The target is the bacterial Stress-response A/B barrel domain-containing protein.

Target sequence: MLKHIVMWKLKEFAEGKTKAENALIMKESLERLVGIVPEIISLQVGINEKESDMAYDAVLISTFADAEALARYKVHPEHVKVSDYCKKIRESRTFVDFTE

Starting nanobody, numbered sequentially rather than by an antibody scheme: QVQLQESGGGLVQPGGSLRLSCAASGFKSDIKFMSWVRQAPGEGREWVSTIRVDNGSKYYADSVEGRFTIARDNVKNTLYLLMDSLKSDDTAVYYCARITTSSSGLFRKYWGQGTQVTVSS

Nothing here is measured in the lab; every structure and every effect is a computational prediction.

Design 1 applies p.Thr50Gln/p.Lys109Met to the starting nanobody, the current lead. Binder Thr50 in CDR2 hydrogen-bonds to the backbone of target Gly35, and binder Lys109 in CDR3 to that of target Val34, Val37, Pro38 and Ile40. Our model suggests that the pair greatly hinders recognition, so it is dropped. Gln50 finds other backbone partners, but Met109 only rests against target Gly35 and Pro38. Losing the lysine's charged amine, well suited to carbonyls at a helix end, is a likely cost.

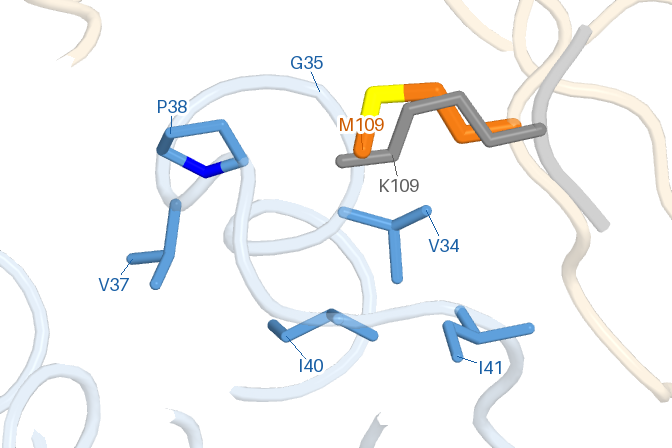
Binder p.Lys109Met, old side chain gray and new orange, with target Val34, Val37, Pro38 and Ile40 in blue. Dashes in these pictures mark polar contacts in a single prediction; some don't hold up in repeat predictions, and the text doesn't count them.

Design 2 makes p.Thr50Asp/p.Arg52Met in CDR2, where Thr50 bonds to target Gly35 and Arg52 has no stable partner. The variant's predicted binding falls far below the current lead's. Asp50 forms a salt bridge with target Arg32, and Met52 lies against the same arginine. These gains may not repay the lost bonds from binder position 50 to target Gly35 and from binder Lys109 to target Pro38 and Ile40.

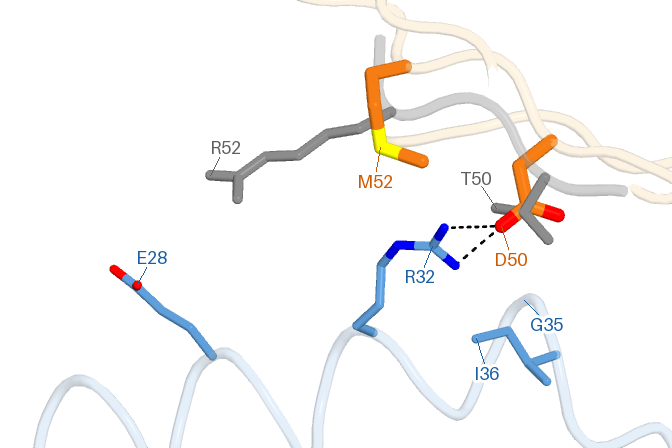
Binder p.Thr50Asp/p.Arg52Met with target Glu28, Arg32, Gly35 and Ile36.

Design 3 carries p.Phe33Tyr/p.Lys109Leu. Binder Phe33 in CDR1 sits against target Glu31 and Arg32, while Lys109 supplies its cluster of backbone bonds. The predicted effect is strongly unfavorable for binding. No reliable arrangement of the complex emerges, so leucine's inability to replace those bonds is only a plausible explanation.

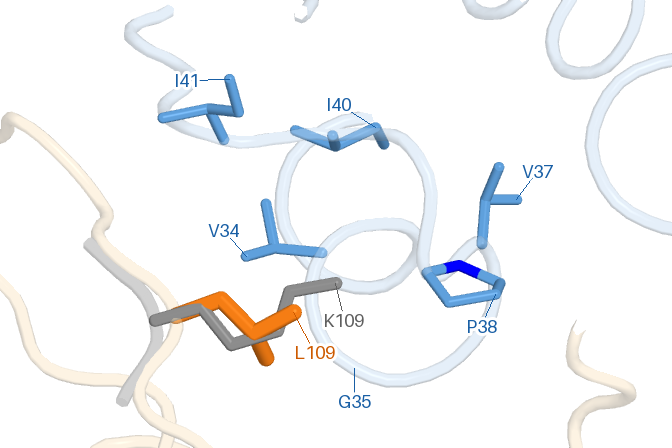
Binder p.Lys109Leu with target Val34, Val37, Pro38 and Ile40.

Design 4, p.Phe33Leu/p.Tyr59Pro, replaces two binder rings, in CDR1 and CDR2, that both contact target Arg32. This variant is predicted to be a much weaker binder than the current lead. Leu33 only grazes target Gly35, and Pro59 makes no lasting contact. Aromatic faces suit arginine's flat charged group, so their removal probably matters, although proline could also distort the binder's strand.

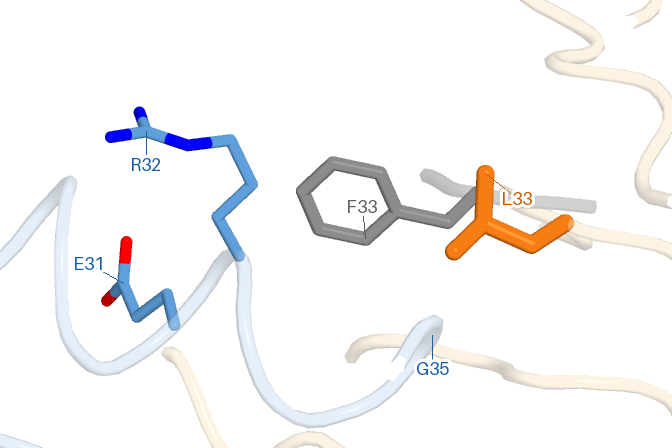
Binder p.Phe33Leu with target Glu31, Arg32 and Gly35.

Design 5 introduces p.Ile99Leu/p.Gly105His in CDR3. Ile99 covers target Val34 and Gly35, and Gly105 brushes target Leu43 and Gln44. Our model suggests that these mutations severely impair recognition. His105 hydrogen-bonds to target Gln44, but binder Ser104 loses its own bond there. Leu99 keeps only target Val34, and binder Phe33 and Phe107 leave target Glu31, which suggests that the binder sits differently.

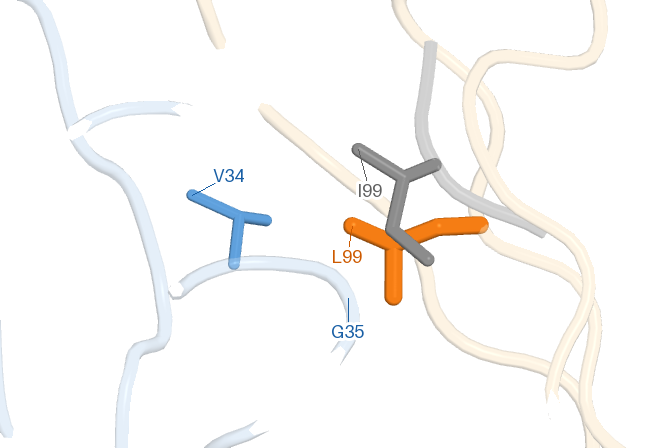
Binder p.Ile99Leu with target Val34 and Gly35.

Design 6 is p.Arg52Ile/p.Ile99Tyr, changing the binder's unengaged Arg52 and the isoleucine over target Val34 and Gly35. In predicted binding, it underperforms the current lead by a wide margin. The binder cannot be placed with confidence. Tyrosine may be too bulky so close to the target helix, but its effect is not isolated.

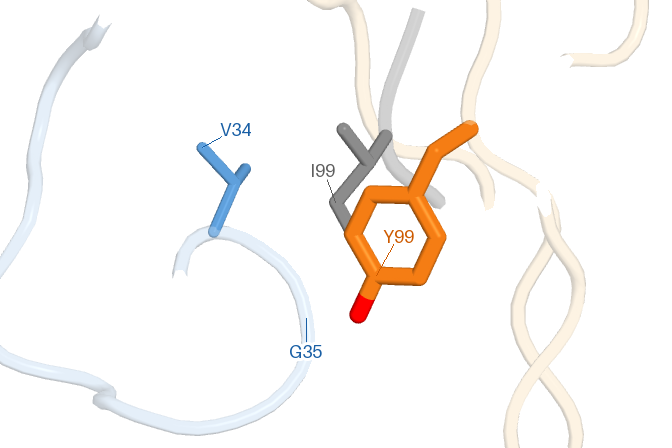
Binder p.Ile99Tyr with target Val34 and Gly35.

Design 7 combines p.Phe107Leu/p.Lys109Phe in CDR3. Phe107 lies against target Glu31 and Val34 and pairs backbone to backbone with target Leu43; binder Lys109 bonds to the helix end and the following loop. The computed effect on binding is highly unfavorable. The complex is too uncertain for contacts to be read, though a phenyl ring cannot supply lysine's hydrogen bonds.

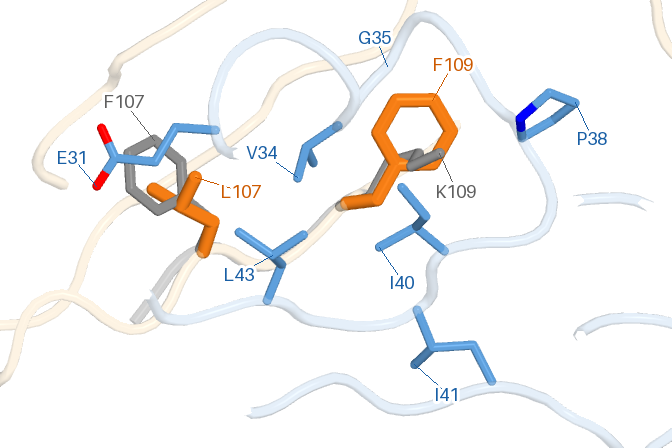
Binder p.Phe107Leu/p.Lys109Phe with target Glu31, Val34, Pro38, Ile40 and Leu43.

Design 8, p.Tyr59Asn/p.Phe107Gln, puts amides in place of the binder's ring on target Arg32 and its ring on target Glu31 and Val34. The variant is expected to bind more weakly than the current lead. Gln107 keeps the phenylalanine's partners, including the backbone bond, whereas Asn59 loses target Arg32. That loss, or greater polarity beside target Val34, could account for the decline.

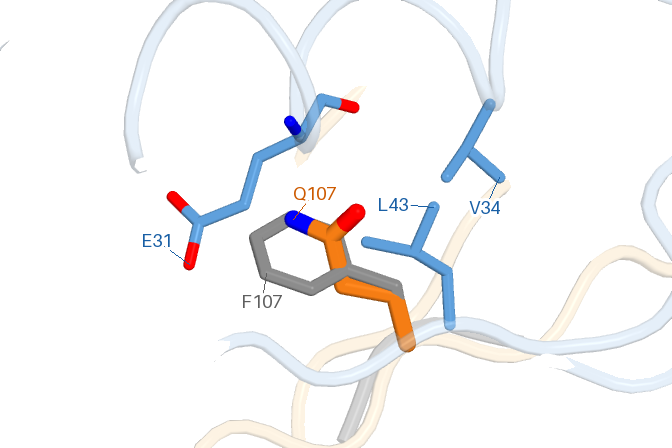
Binder p.Phe107Gln with target Glu31, Val34 and Leu43.

Design 9 makes p.Gly105Asp/p.Phe107Glu. Gly105 lightly touches target Leu43 and Gln44, and binder Phe107 covers target Glu31 and Val34. Our model suggests that the pair sharply reduces recognition. It yields no dependable binding geometry. Repulsion between binder Glu107 and target Glu31 is one possible cause, and loss of glycine's flexibility is another.

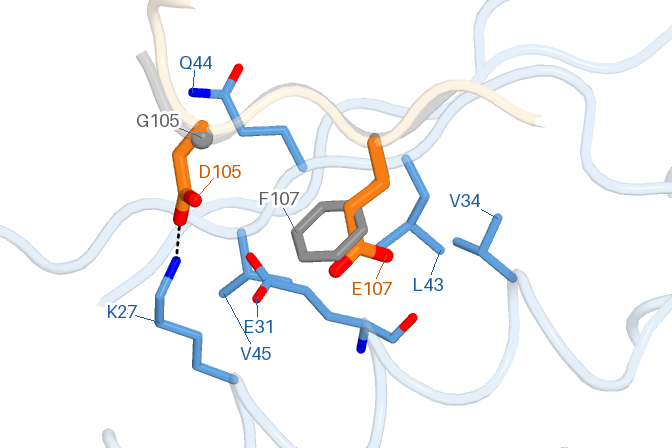
Binder p.Gly105Asp/p.Phe107Glu with target Lys27, Glu31, Val34, Leu43 and Gln44.

Design 10 carries p.Phe33Tyr/p.Leu106Ile. Phe33 contacts target Glu31 and Arg32, while Leu106 in CDR3 skims target Ser42, Leu43 and Gln44. Its predicted binding far outperforms the starting nanobody's, and it becomes the current lead. Tyr33 stays against target Arg32, and Ile106 settles onto target Gln44. The branched isoleucine may fit the target strand better, and tyrosine adds polarity beside a charged patch while keeping the ring, but neither can be credited alone.

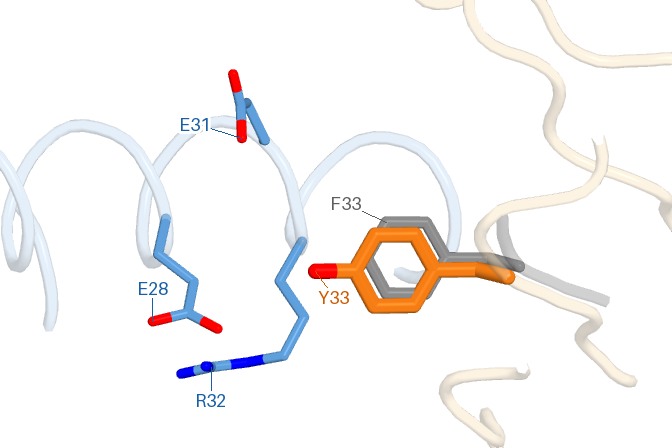
Binder p.Phe33Tyr with target Glu28, Glu31 and Arg32.

Design 11 introduces p.Tyr33Asp/p.Arg52His. In the current lead, Tyr33 rests on target Arg32, and binder Arg52 now forms a salt bridge with target Glu28. The predicted effect is unfavorable for binding. His52 hydrogen-bonds to target Arg32, but Asp33 hardly reaches that arginine, binder Tyr59 leaves it, and the salt bridge disappears. An opposite charge at position 33 seems a poor substitute for a ring.

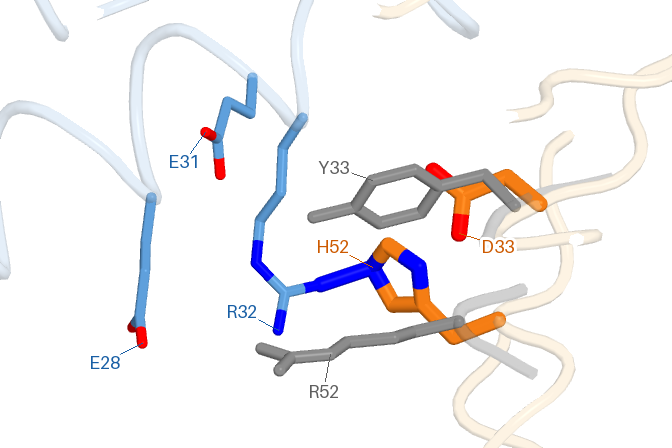
Binder p.Tyr33Asp/p.Arg52His with target Glu28, Glu31 and Arg32.

Design 12, p.Thr50Phe/p.Lys109Leu, changes two binder side chains that hydrogen-bond to the target backbone between Val34 and Ile40. This variant is modelled as a far weaker binder than the current lead. Its position on the target is unresolved. As in the other designs that replace Lys109, lost backbone bonds are a likely cause, and Phe50 may add crowding.

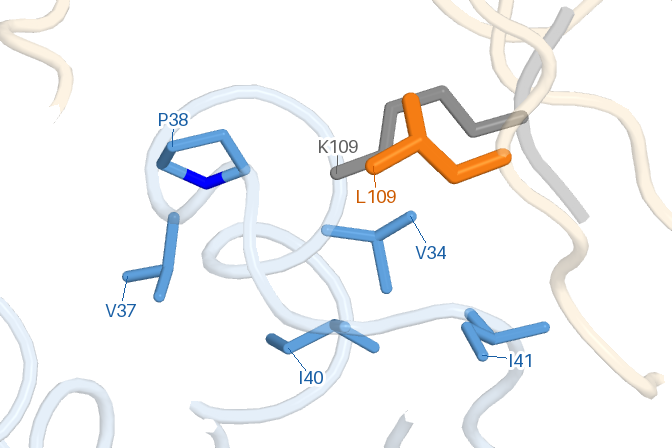
Binder p.Lys109Leu with target Val34, Val37, Pro38 and Ile40.

Design 13 is p.Tyr33Phe/p.Ser103Arg. Tyr33 lies on target Arg32, and Ser103 in CDR3 has no regular partner. Our model suggests that the combination hinders recognition. Phe33 still meets target Arg32 and Arg103 remains unengaged, so the contacts do not explain the drop.

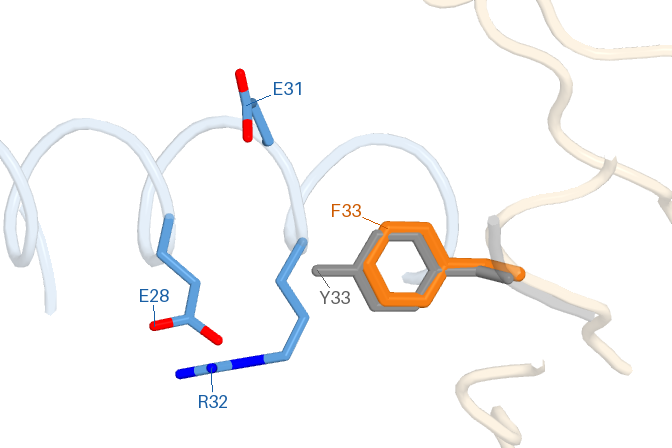
Binder p.Tyr33Phe with target Glu28, Glu31 and Arg32.

Design 14 makes p.Tyr33Phe/p.Arg108Asn, altering the ring on target Arg32 and a CDR3 arginine that leans on target Ser42. Its computed binding trails far behind the current lead's. Phe33 contacts target Glu31 and Arg32, while the shorter Asn108 only brushes target Ile41 and Ser42. Reduced contact with this strand may contribute. Both designs that restore Phe33 lose ground, which hints that tyrosine is preferred, although each has a second mutation.

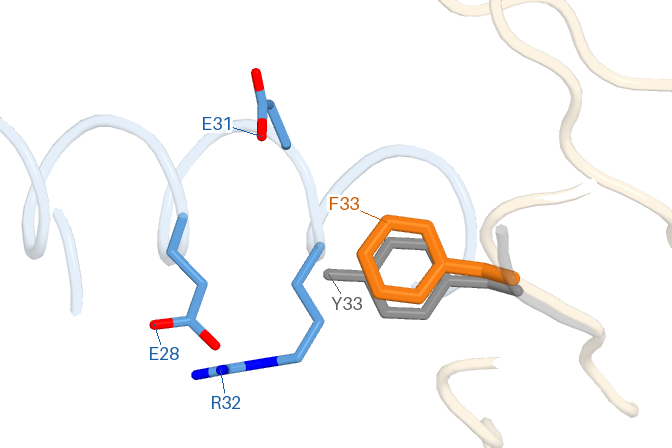
Binder p.Tyr33Phe with target Glu28, Glu31 and Arg32.

Design 15 carries p.Arg52Lys/p.Ile99Val. Arg52 pairs with target Glu28, and binder Ile99 covers target Val34 and Gly35. The predicted effect is favorable for binding, and both mutations join the current lead. Lys52 preserves the salt bridge and Val99 keeps target Val34, though target Gly35 loses both that side chain's contact and its bond from binder Thr50. No new contact explains the gain; the smaller side chains may simply fit more easily.

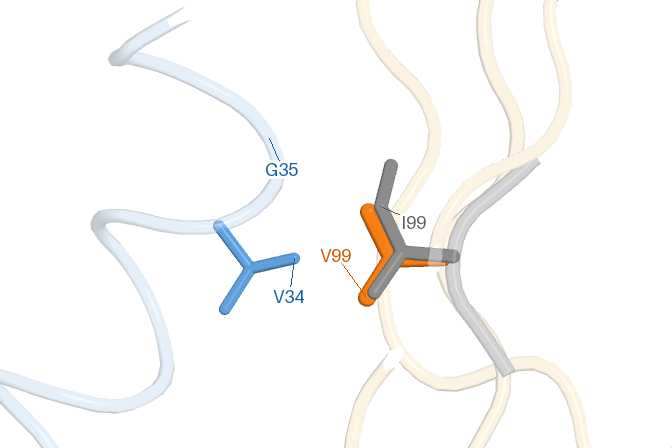
Binder p.Ile99Val with target Val34 and Gly35.

Design 16 introduces p.Met34Leu/p.Phe107Leu. Binder Met34 in CDR1 has no consistent target contact, while Phe107 engages target Glu31, Val34 and Leu43. The variant is predicted to bind about as well as the current lead and is not kept. Leu107 retains all those partners, and binder Leu34 stays out of the interface. Binder Lys32 gains a salt bridge to target Glu31, which binder Tyr33 also touches. Leucine apparently offers enough nonpolar surface at position 107.

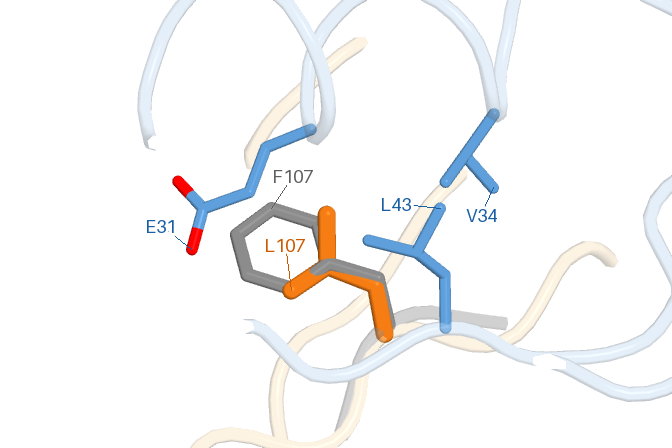
Binder p.Phe107Leu with target Glu31, Val34 and Leu43.

Design 17, p.Thr101Ile/p.Phe107Leu, pairs the same replacement of the ring on target Glu31 and Val34 with a mutation at Thr101, an unengaged CDR3 residue. Our model suggests that recognition is essentially unaffected, and the current lead stands. Ile101 finds no partner, Leu107 keeps the existing contacts, and the same additions at target Glu31 appear. This tolerance points to p.Lys109Phe as the likelier problem in design 7, although that design has a different parent.

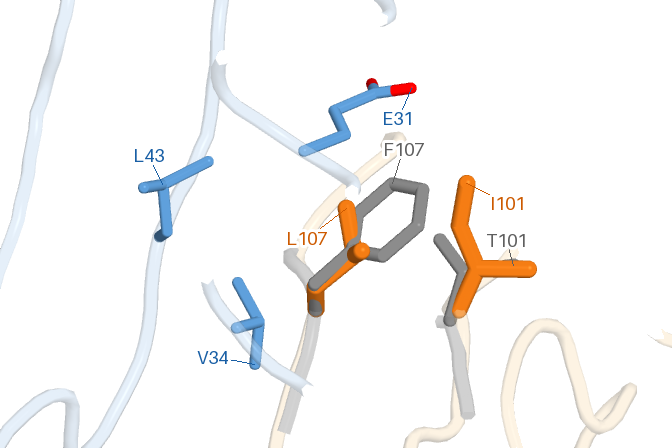
Binder p.Thr101Ile/p.Phe107Leu with target Glu31, Val34 and Leu43.

The best overall is design 15, which differs from the start by p.Phe33Tyr/p.Arg52Lys/p.Ile99Val/p.Leu106Ile. Its predicted binding is far better than the starting nanobody's, and its interface is modelled with confidence.

Final sequence: QVQLQESGGGLVQPGGSLRLSCAASGFKSDIKYMSWVRQAPGEGREWVSTIKVDNGSKYYADSVEGRFTIARDNVKNTLYLLMDSLKSDDTAVYYCARVTTSSSGIFRKYWGQGTQVTVSS

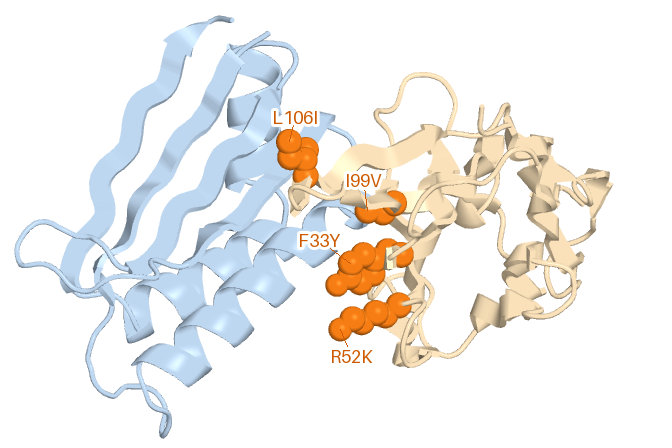
The final complex, target pale blue and binder pale orange, with the side chains that differ from the start as orange spheres.

Against this target, the predictions favor a binder that holds the exposed backbone from target Val34 to Ile40 with a lysine at position 109. Around it, binder Ser35 bonds to target Gly35, framework Arg45 and Trp111 contact target Pro38, and framework Trp47 covers target Ile36 and Glu78. Along the helix, they favor aromatic rings at binder positions 33 and 59 against target Arg32, probably tyrosine at both, and a positive charge at 52 facing target Glu28. Target Val34 is best matched by a compact branched residue at binder position 99 and phenylalanine or leucine at 107. The target strand from Ser42 to Gln44 is met by binder Ile106 and Arg108 and by the backbones of binder Ser104 and Phe107.

Because the mutations come in pairs, the changes to avoid are inferences. The predictions argue most consistently against a hydrophobic replacement for binder Lys109. They also disfavor designs that remove the rings at 33 or 59, put glutamine, aspartate or phenylalanine at 50, place leucine or tyrosine at 99, enlarge Gly105, make 107 polar or acidic, or shorten Arg108.